# An antibody Fv against Vibrio ABC-three component system middle component 2

The starting design is an antibody Fv that sits across loops and neighbouring helices and strands of ABC-three component system middle component 2, from Vibrio. Its heavy chain (HC) makes most of the contact, and its light chain (LC) covers one edge. All structures and outcomes here come from computation, not experiment.

Target sequence: MEILANFSNEGVFNTELEAGVRAICVLNEIYPKAIDIDIILKSDYMIVYSSDFNGPESIHQHIPNRKFALDVRYQVVKNGLELMKNFDMVEVVPTSNGLAYRATESVSPYLRLMTSPYSKKLIHNASWVSNLINSEEILNW

Starting design: VH: EVQLVQSGAEVKKPGSSVKVSCKASGYTFTELGIHWVRQAPGQGLEWIGEIFPKSAWTKYNQKFKDRATLTVDKSTSTAYMELSSLRSEDTAVYYCAREGEYFNPNLFVVWGQGTLVTVSS VL: DIQMTQSPSSVSASVGDRVTITCKASQSVSKNLAWYQQKPGKSPKLLIYKTGNLQSGVPSRFSDSGSGTDFTLTISSLQPEDFATYFCQQAVSSPLTFGGGTKVEIK

Computed backbone of the complex, before any changes:
């Protein structure tokens, strides 16, 4: 719980933790729907750079990030989901199309503890991304 | 084989309540949502709400929010819809329906046989 | 709420006819639209979901098209078992809403 509330540090662990927290923000908004990692990966990018997709204000300015190859971004999100599973924030749902992920009921109480301006922007952008998931517009990206 | 079997027809007086049951079989009851939809005689379909049995999480059509209550009994794999303060315009066939698997939660893939509720004075 | 307007309300047709039913949403539902068939005294049956995806066991004479707000269901050659009422449904947002239905009757 304390680790999830404290993301100020740089590094591979912090990057994965941040991806995990972004994932549970989106998953919480669509509860009880489960989505696969490919949708979560798209959501992760869109939540951070939302203004590039005609959404609300981006969390970060759009800067080309050449250090994130496609495989690296996927692995960071996957490891973030594994961390969230270990913290009982995510459950894995086996489906006929592979593995999907759903928020647990532990997520909403945890998110209420996240009160920083960054966290509020994150939750706001996650709500916007959830509308794209529900309309299936996210599949076009 | 996935089945949803509903309780029998009911005749009710205005101002009373009705509770319709929907027993599910052939799949893991806790993993997929149950929706409730009604159809007045000769009319279209109207969504009442949904419940996710694992957590009992619910969402209601605002029209019914103050009168409808959706519940589940996980031990019997049964969903319930209770509608209170009945009026004659609540006369309808009430259906339960199971949502689609993965990425198809707002689709009604399996339907119960329907329960006619008649509200008359 | 997304309103679903379906037309016509009824169609008289003969076996072998091509039947087209339209459905209009009050705001975009992208391709997230479903079609159901209902025979008298029976529960509805899912035919097509997410525009273009036939449910298992549904004959290929059923097809649909559209995106955004305007959708059509087509039965390319009407069969005796196709005389029923058809409903569209948006699957995007709560409350989930249906068209008013189109009854396909024997001429």
């Amino acid at each position: 719980m304390e680790i999830l509330a404290n993301f100020s540090n740089e590094g591979v662990f912090n990057t994965e933790l941040e991806a995990g927290v972004r994932a549970i923000c989106v998953l919480n908004e669509i509860y009880p729907k489960a989505i696969d990692i490919d949708i979560i990966l798209k959501s992760d990018y869109m939540i951070v750079y939302s203004s590039d997709f005609n959404g609300p204000e981006s969390i970060h300015q759009h800067i080309p990030n050449r250090k994130f190859a496609l495989d690296v971004r996927y692995q960071v999100v996957k490891n973030g989901l594994e961390l969230m599973k270990n913290f009982d924030m995510v459950e894995v749902v086996p489906t006929s199309n592979g593995l999907a992920y759903r928020a647990t009921e532990s997520v909403s109480p945890y998110l209420r503890l996240m009160t920083s301006p960054y966290s509020k922007k994150l939750i706001h952008n996650a709500s916007w991304v959830s509308n794209l998931i529900n309309s299936e517009e996210i599949l076009n990206w | 084989e996935v089945q949803l079997v509903q309780s029998g027809a009911e005749v009710k007086k205005p101002g009373s309540s009705v509770k319709v049951s929907c027993k599910a079989s052939g799949y893991t009851f806790t993993e997929l949502g149950i929706h409730w939809v009604r159809q007045a005689p000769g009319q279209g379909l109207e969504w009442i709400g949904e419940i996710f049995p694992k957590s009992a999480w619910t969402k209601y059509n605002q029209k019914f929010k103050d009168r409808a209550t959706l519940t589940v009994d996980k031990s019997t794999s049964t969903a319930y819809m209770e509608l209170s303060s009945l009026r004659s315009e609540d006369t309808a066939v009430y259906y339960c329906a199971r949502e689609g698997e993965y990425f198809n939660p707002n689709l009604f893939v399996v339907w119960g046989q329907g329960t006619l509720v008649t509200v008359s004075s | 709420d997304i309103q679903m307007t379906q037309s016509p309300s009824s169609v008289s047709a003969s076996v072998g006819d091509r039947v087209t039913i339209t459905c209009k949403a009050s705001q975009s539902v992208s391709k997230n639209l479903a079609w159901y068939q209902q025979k008298p005294g029976k529960s509805p049956k899912l035919l097509i979901y997410k525009t273009g995806n036939l449910q298992s066991g549904v004959p290929s004479r059923f097809s649909d098209s559209g995106s955004g707000t305007d959708f059509t269901l087509t039965i390319s050659s009407l069969q005796p078992e196709d005389f029923a009422t058809y409903f569209c449904q948006q699957a995007v947002s709560s409350p989930l809403t249906f068209g008013g239905g189109t009854k396909v009757e024997i001429k």

Numbering runs sequentially along each chain, and residues without an HC or LC label belong to the target.

In CDR-H2, HC F52 and HC W57 lie against Y31 and P32, while HC S55 hydrogen-bonds to Y31 and E105. From CDR-H3, HC Y102 and HC F103 cover the surface around I35. Salt bridges join HC E31 to R102, HC K54 to E91, and LC K50 to E136.

## The heavy-chain aromatics and their neighbours

The first mutant combines HC E31→V and HC F52→V. The glutamate pairs with R102, and the phenylalanine rests against Y31, P32 and R102. Affinity is estimated to be far lower than that of the starting design. The mutant cannot be placed reliably on the target. Losing a charge pair or a broad ring could each be costly, and the pairing does not separate them.

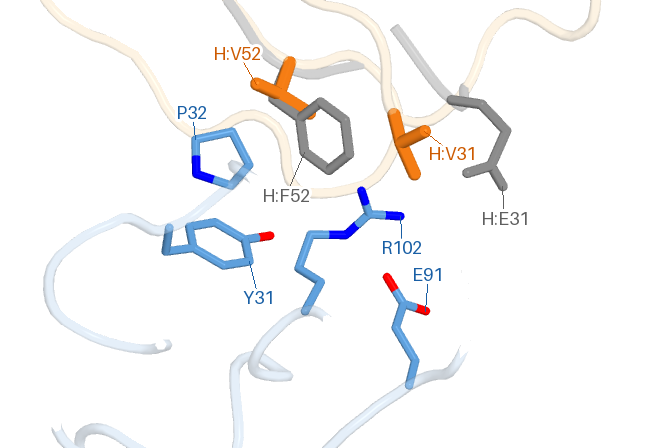
HC F52→V and HC E31→V are laid onto the earlier pose, with old side chains gray, new ones orange, and target residues Y31, P32, E91 and R102 blue. These views use one predicted model apiece and draw its polar contacts as dashes; a bond that most other predictions lack is treated as absent in the text.

Next come HC F103→H and LC N32→D. The phenylalanine contacts I35, I39, E136 and L139, while the asparagine only grazes N134, S135 and E136. The predicted effect is to weaken binding greatly. No dependable pose emerges, but histidine is probably too polar for this largely aliphatic patch, and aspartate would bring negative charge near E136.

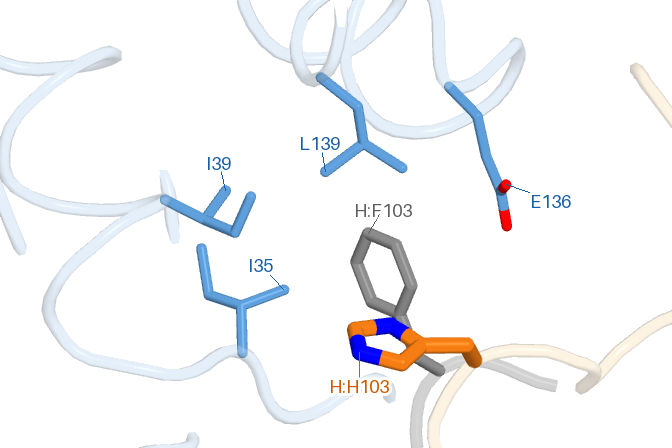
HC F103→H is shown with I35, I39, E136 and L139.

HC F52→L replaces the ring over Y31, P32 and R102, and HC E101→D shortens a side chain that just brushes S96. Together they yield a binder expected to grip far less firmly than the running best, still the starting design. Its placement is uncertain. Leucine remains hydrophobic, so if the loss comes from HC position 52, the flat shape of the ring probably matters.

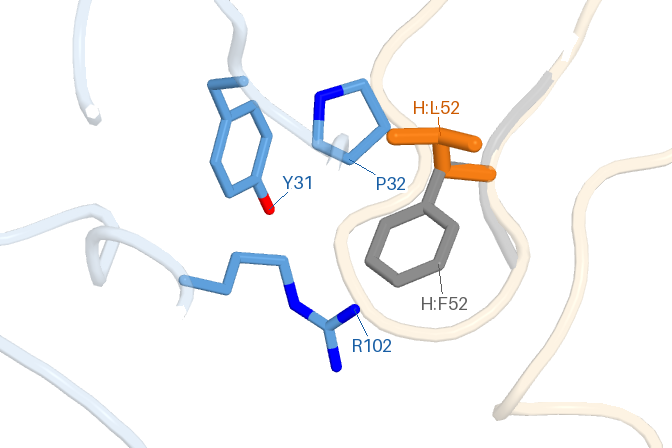
HC F52→L is laid onto the earlier pose beside Y31, P32 and R102.

HC Y102→H and HC F103→W change adjacent rings. The tyrosine contacts I35, D36, T95, N97 and A100 and hydrogen-bonds to D36; the phenylalanine covers I35, I39, E136 and L139. With both substitutions, the complex is predicted to form less readily. The new contacts are unresolved, though histidine may be too short to span the tyrosine's site and tryptophan too bulky next door.

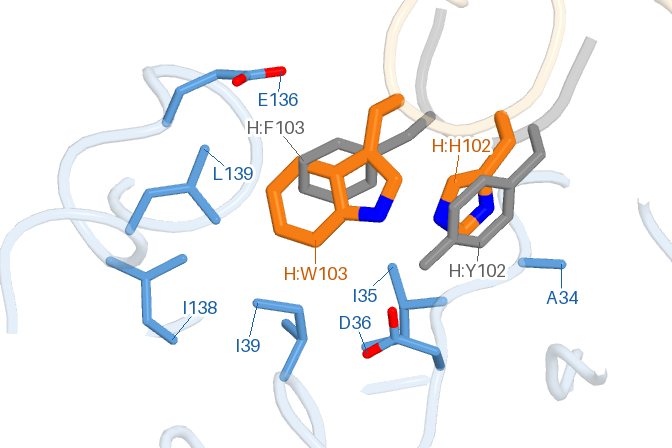
HC Y102→H and HC F103→W appear with A34, I35, D36, I39, E136, I138 and L139.

HC F52→Y adds a hydroxyl to the ring facing Y31, P32 and R102, and LC V92→S replaces a valine resting on S135. If the binder takes on both, its engagement is expected to be severely impaired. Without a trustworthy pose, the cause is open: the tyrosine hydroxyl may be hard to accommodate, or serine may offer too little nonpolar surface.

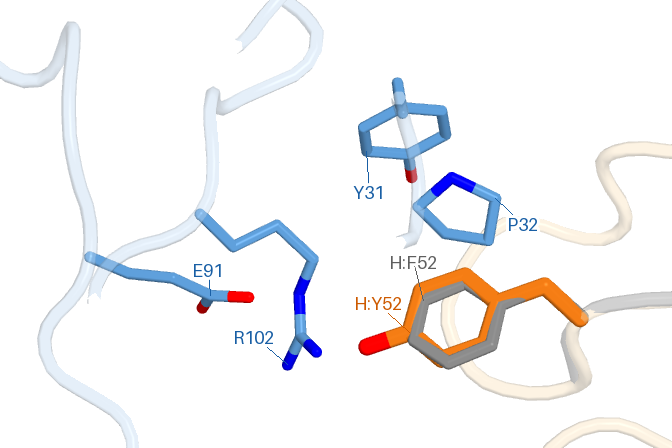
HC F52→Y is laid onto the earlier pose near Y31, P32, E91 and R102.

## Around target P32 and S135

HC G33→L and LC N32→Q alter lightly engaged positions. The glycine has no consistent target contact, and the asparagine only skims N134, S135 and E136. This mutant's affinity is estimated to be higher than the starting design's, and it becomes the running best, with both substitutions carried forward.

HC L33 now rests on P32, while LC Q32 lies against S135 and E136 and hydrogen-bonds to the S135 backbone. Either longer side chain may help by closing a gap. The gain comes even though HC Y102 loses its contact with N97 and its packing and side-chain hydrogen bond with D36.

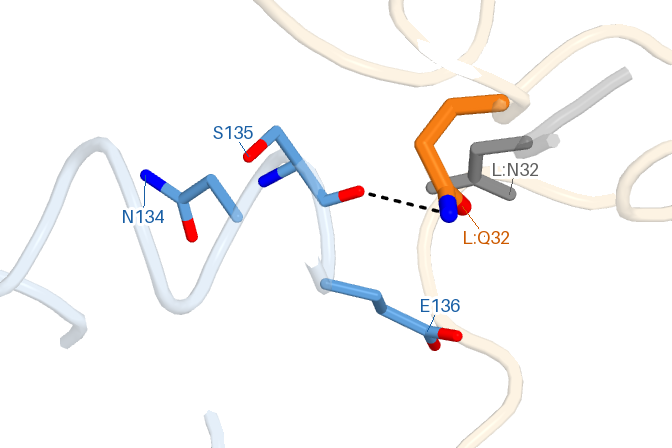
LC N32→Q is shown with N134, S135 and E136.

## CDR-H2 and the polar rim

The next mutant carries HC E31→D and HC S55→A. In the running best, the glutamate sits near the like-charged E91, and the serine hydrogen-bonds to Y31 and E105. The computed effect is much weaker binding. HC D31 scarcely reaches R102, and HC A55 still touches E105 but makes neither hydrogen bond. Losing those bonds is a plausible cause, which a new contact between HC Y102 and V93 does not offset.

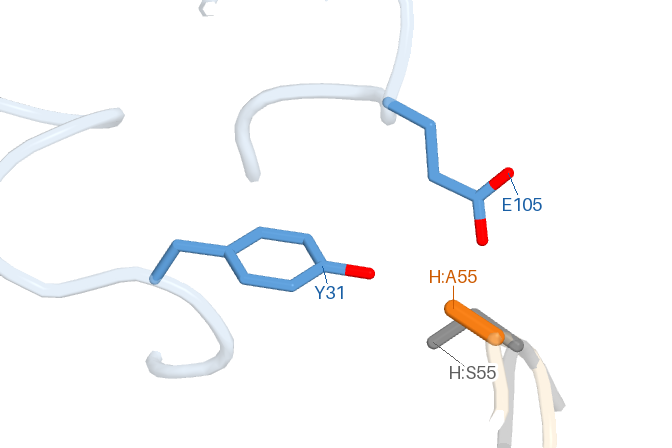
HC S55→A is shown beside Y31 and E105.

HC F52→Q replaces the ring on Y31, P32 and R102, and HC K54→H replaces a lysine that pairs with E91 but lies near the positive R102. The resulting binder is predicted to hold the target far less firmly than the running best. Its pose is unsettled. Any relief of repulsion from R102 is probably outweighed by giving up the ring and the salt bridge.

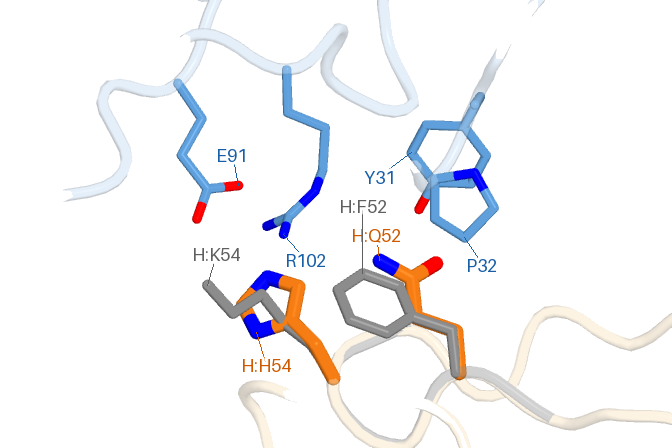
HC F52→Q and HC K54→H are laid onto the earlier pose with Y31, P32, E91 and R102.

HC S55→R changes the serine bonded to Y31 and E105, and LC V92→T changes the valine against S135. The modelled complex forms far less readily, with no reliable arrangement. Arginine could in principle pair with E105, but may be too large for the serine's niche. Threonine keeps valine's shape while sacrificing some of its nonpolar surface.

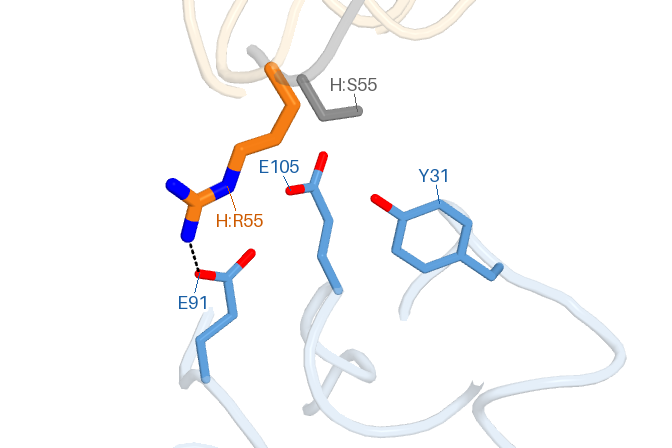
HC S55→R appears with Y31, E91 and E105.

## CDR-H3 and the P32 patch

HC L33→F enlarges the residue on P32, while HC F103→V shrinks one that now contacts I35 and D36. With this pair, engagement is predicted to be greatly impaired. There is no firm pose to inspect, but a rigid ring may crowd P32, and valine may fall short of the I35 surface.

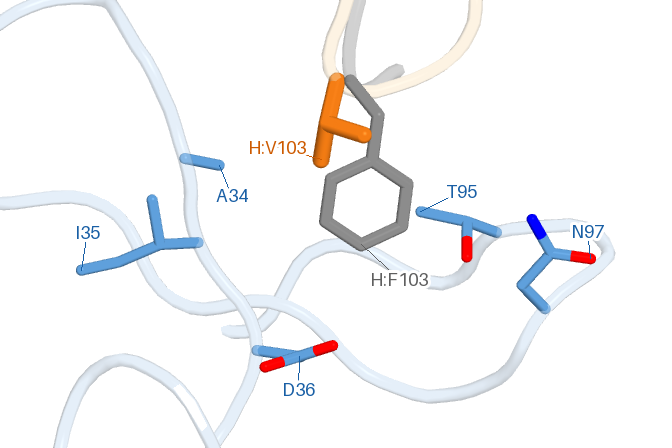
HC F103→V is laid onto the earlier pose among A34, I35, D36, T95 and N97.

HC F52→I comes with HC Y102→H. The phenylalanine covers Y31, P32 and R102; the tyrosine here touches T95 and A100 and hydrogen-bonds to the D36 backbone. Estimated affinity is far below that of the running best. New contacts cannot be assigned, but isoleucine lacks a flat face and histidine lacks tyrosine's reach, so both sites may suffer.

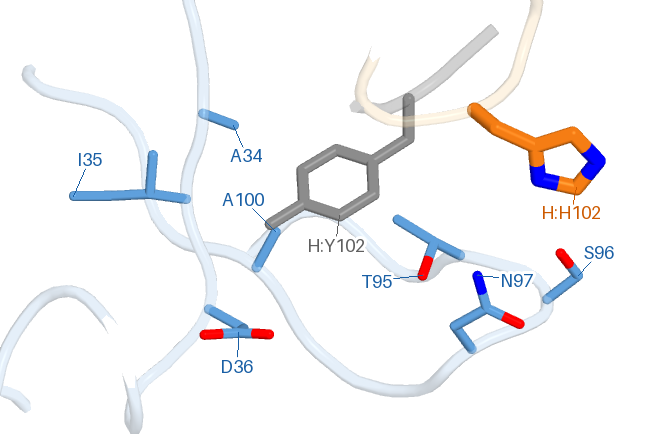
HC Y102→H is laid onto the earlier pose with A34, I35, D36, T95, S96, N97 and A100.

HC W57→L replaces the indole against Y31 and P32, and HC F103→I replaces the ring against I35 and D36. These substitutions are predicted to weaken binding sharply, and the binding geometry is left uncertain. Leucine probably covers less of the loop than tryptophan, and isoleucine, branched near the backbone like valine, may fit poorly beside I35.

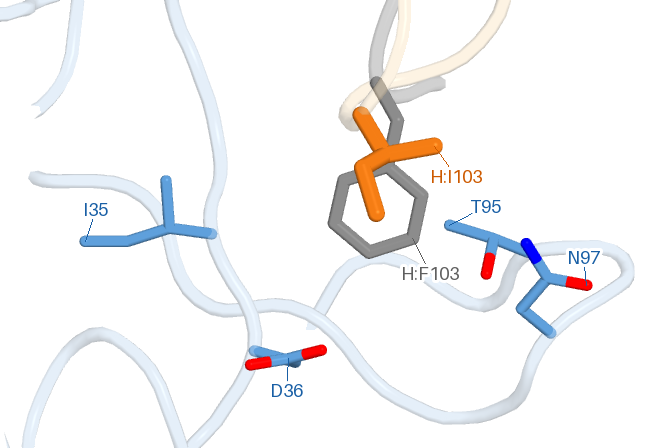
HC F103→I is shown with I35, D36, T95 and N97.

## Where CDR-H3 meets the light chain

HC P105→F and LC V92→L enlarge residues that touch K33 and S135, respectively. They yield a binder expected to grip more firmly, and both are kept in the new running best. HC F105 still contacts K33, while LC L92 reaches N134 as well as S135. The ring may cover more of the lysine's aliphatic stem, and leucine seems to extend the light chain's coverage, but neither can be credited alone.

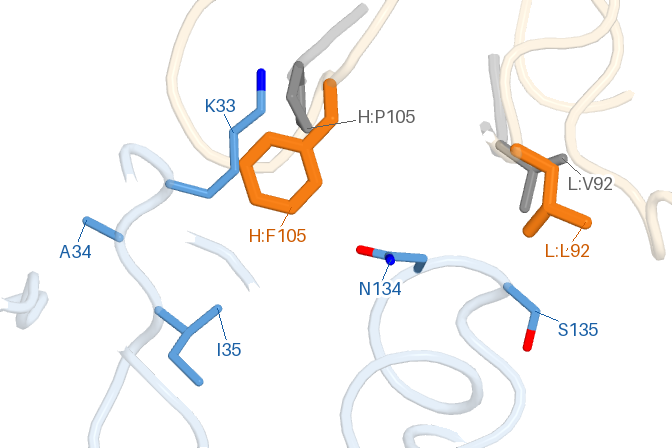
LC V92→L and HC P105→F appear with K33, A34, I35, N134 and S135.

HC F103→M is paired with LC S30→H. At this point the phenylalanine rests only on I35, and the serine makes glancing contact with S135 and E137. The complex is predicted to form more readily, so this mutant becomes the running best.

HC M103 reaches I39 and E136, and LC H30 settles against S135 and E137. HC Y102 regains its packing against D36, although HC S55 loses its hydrogen bond to E105. Long, flexible methionine may follow this surface better than rings or branched side chains, but the histidine's added contact could equally explain the gain.

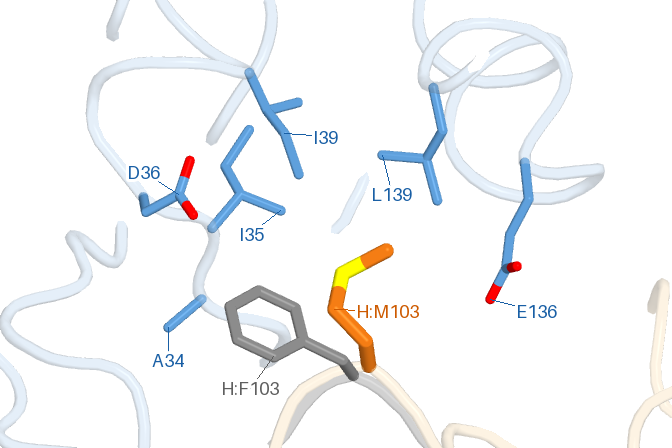
HC F103→M is shown with A34, I35, D36, I39, E136 and L139.

## The heavy chain along the Y31–D36 loop

HC L33→F changes the leucine on P32, and HC Y102→L changes a tyrosine that contacts I35, D36, T95, N97 and A100 and hydrogen-bonds to both the backbone and side chain of D36. If the binder takes these on, its engagement is expected to be severely impaired. No convincing pose results. Leucine cannot make the tyrosine's hydrogen bonds, and phenylalanine may again be too bulky beside P32.

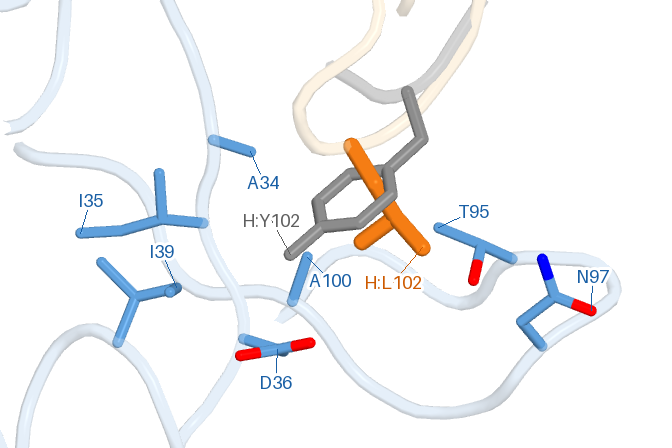
HC Y102→L appears with A34, I35, D36, I39, T95, N97 and A100.

HC F52→Y now accompanies HC E101→T. The phenylalanine lies against P32 and R102, and the glutamate only brushes S96. Affinity is estimated to be lower than that of the running best. HC Y52 contacts Y31, P32 and R102 and hydrogen-bonds to R102, HC S55 recovers its bond to E105, and HC T101 makes no lasting contact. These contacts do not explain the loss.

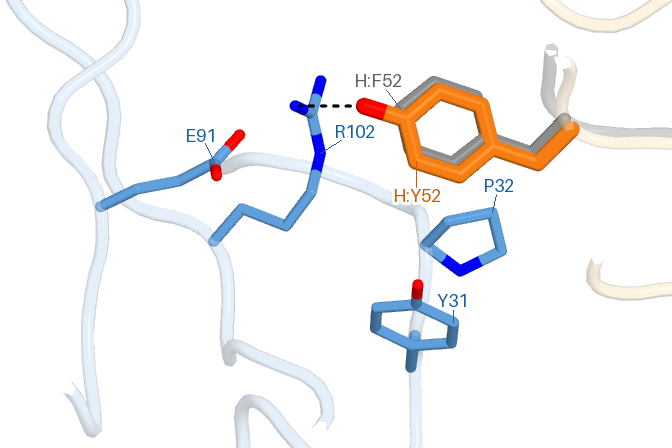
HC F52→Y is shown with Y31, P32, E91 and R102.

## The whole interface

The best design overall carries HC G33→L, HC F103→M, HC P105→F, LC S30→H, LC N32→Q and LC V92→L. It is predicted to bind far better than the starting design, and its interface is modelled with confidence.

Final design: VH: EVQLVQSGAEVKKPGSSVKVSCKASGYTFTELLIHWVRQAPGQGLEWIGEIFPKSAWTKYNQKFKDRATLTVDKSTSTAYMELSSLRSEDTAVYYCAREGEYMNFNLFVVWGQGTLVTVSS VL: DIQMTQSPSSVSASVGDRVTITCKASQSVHKQLAWYQQKPGKSPKLLIYKTGNLQSGVPSRFSDSGSGTDFTLTISSLQPEDFATYFCQQALSSPLTFGGGTKVEIK

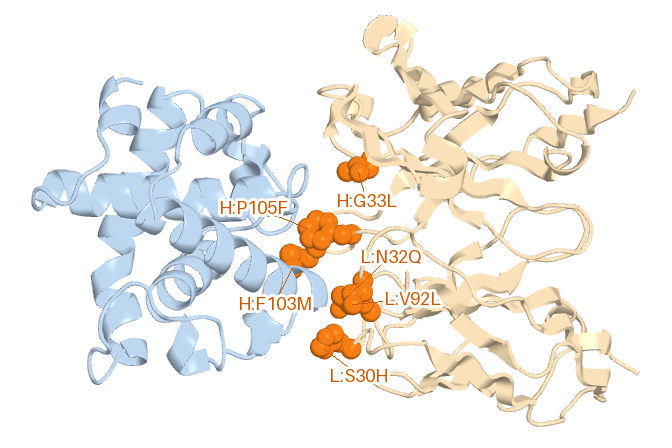
The final complex is shown with the target pale blue, the binder pale orange, and side chains that differ from the start as orange spheres.

Every mutant changes two residues, so preferences at single positions remain inferences. The predictions favor an aromatic core, with HC F52 and HC W57 around Y31 and P32, and HC Y102 spanning the surface from D36 to A100. Around it, the favored design keeps a small hydrogen-bonding residue at HC 55 and complementary charges at HC 31, HC 54 and LC 50.

They also favor side chains long enough to close gaps: leucine at HC 33 and LC 92, flexible methionine at HC 103, phenylalanine at HC 105, and polar histidine and glutamine at LC 30 and LC 32, facing S135 and its acidic neighbours. They argue against replacing the core aromatics, even with similar residues, and against phenylalanine at HC 33, alanine or arginine at HC 55, and histidine, tryptophan or β-branched residues at HC 103. On the light chain, they disfavor aspartate at LC 32 and small polar side chains at LC 92.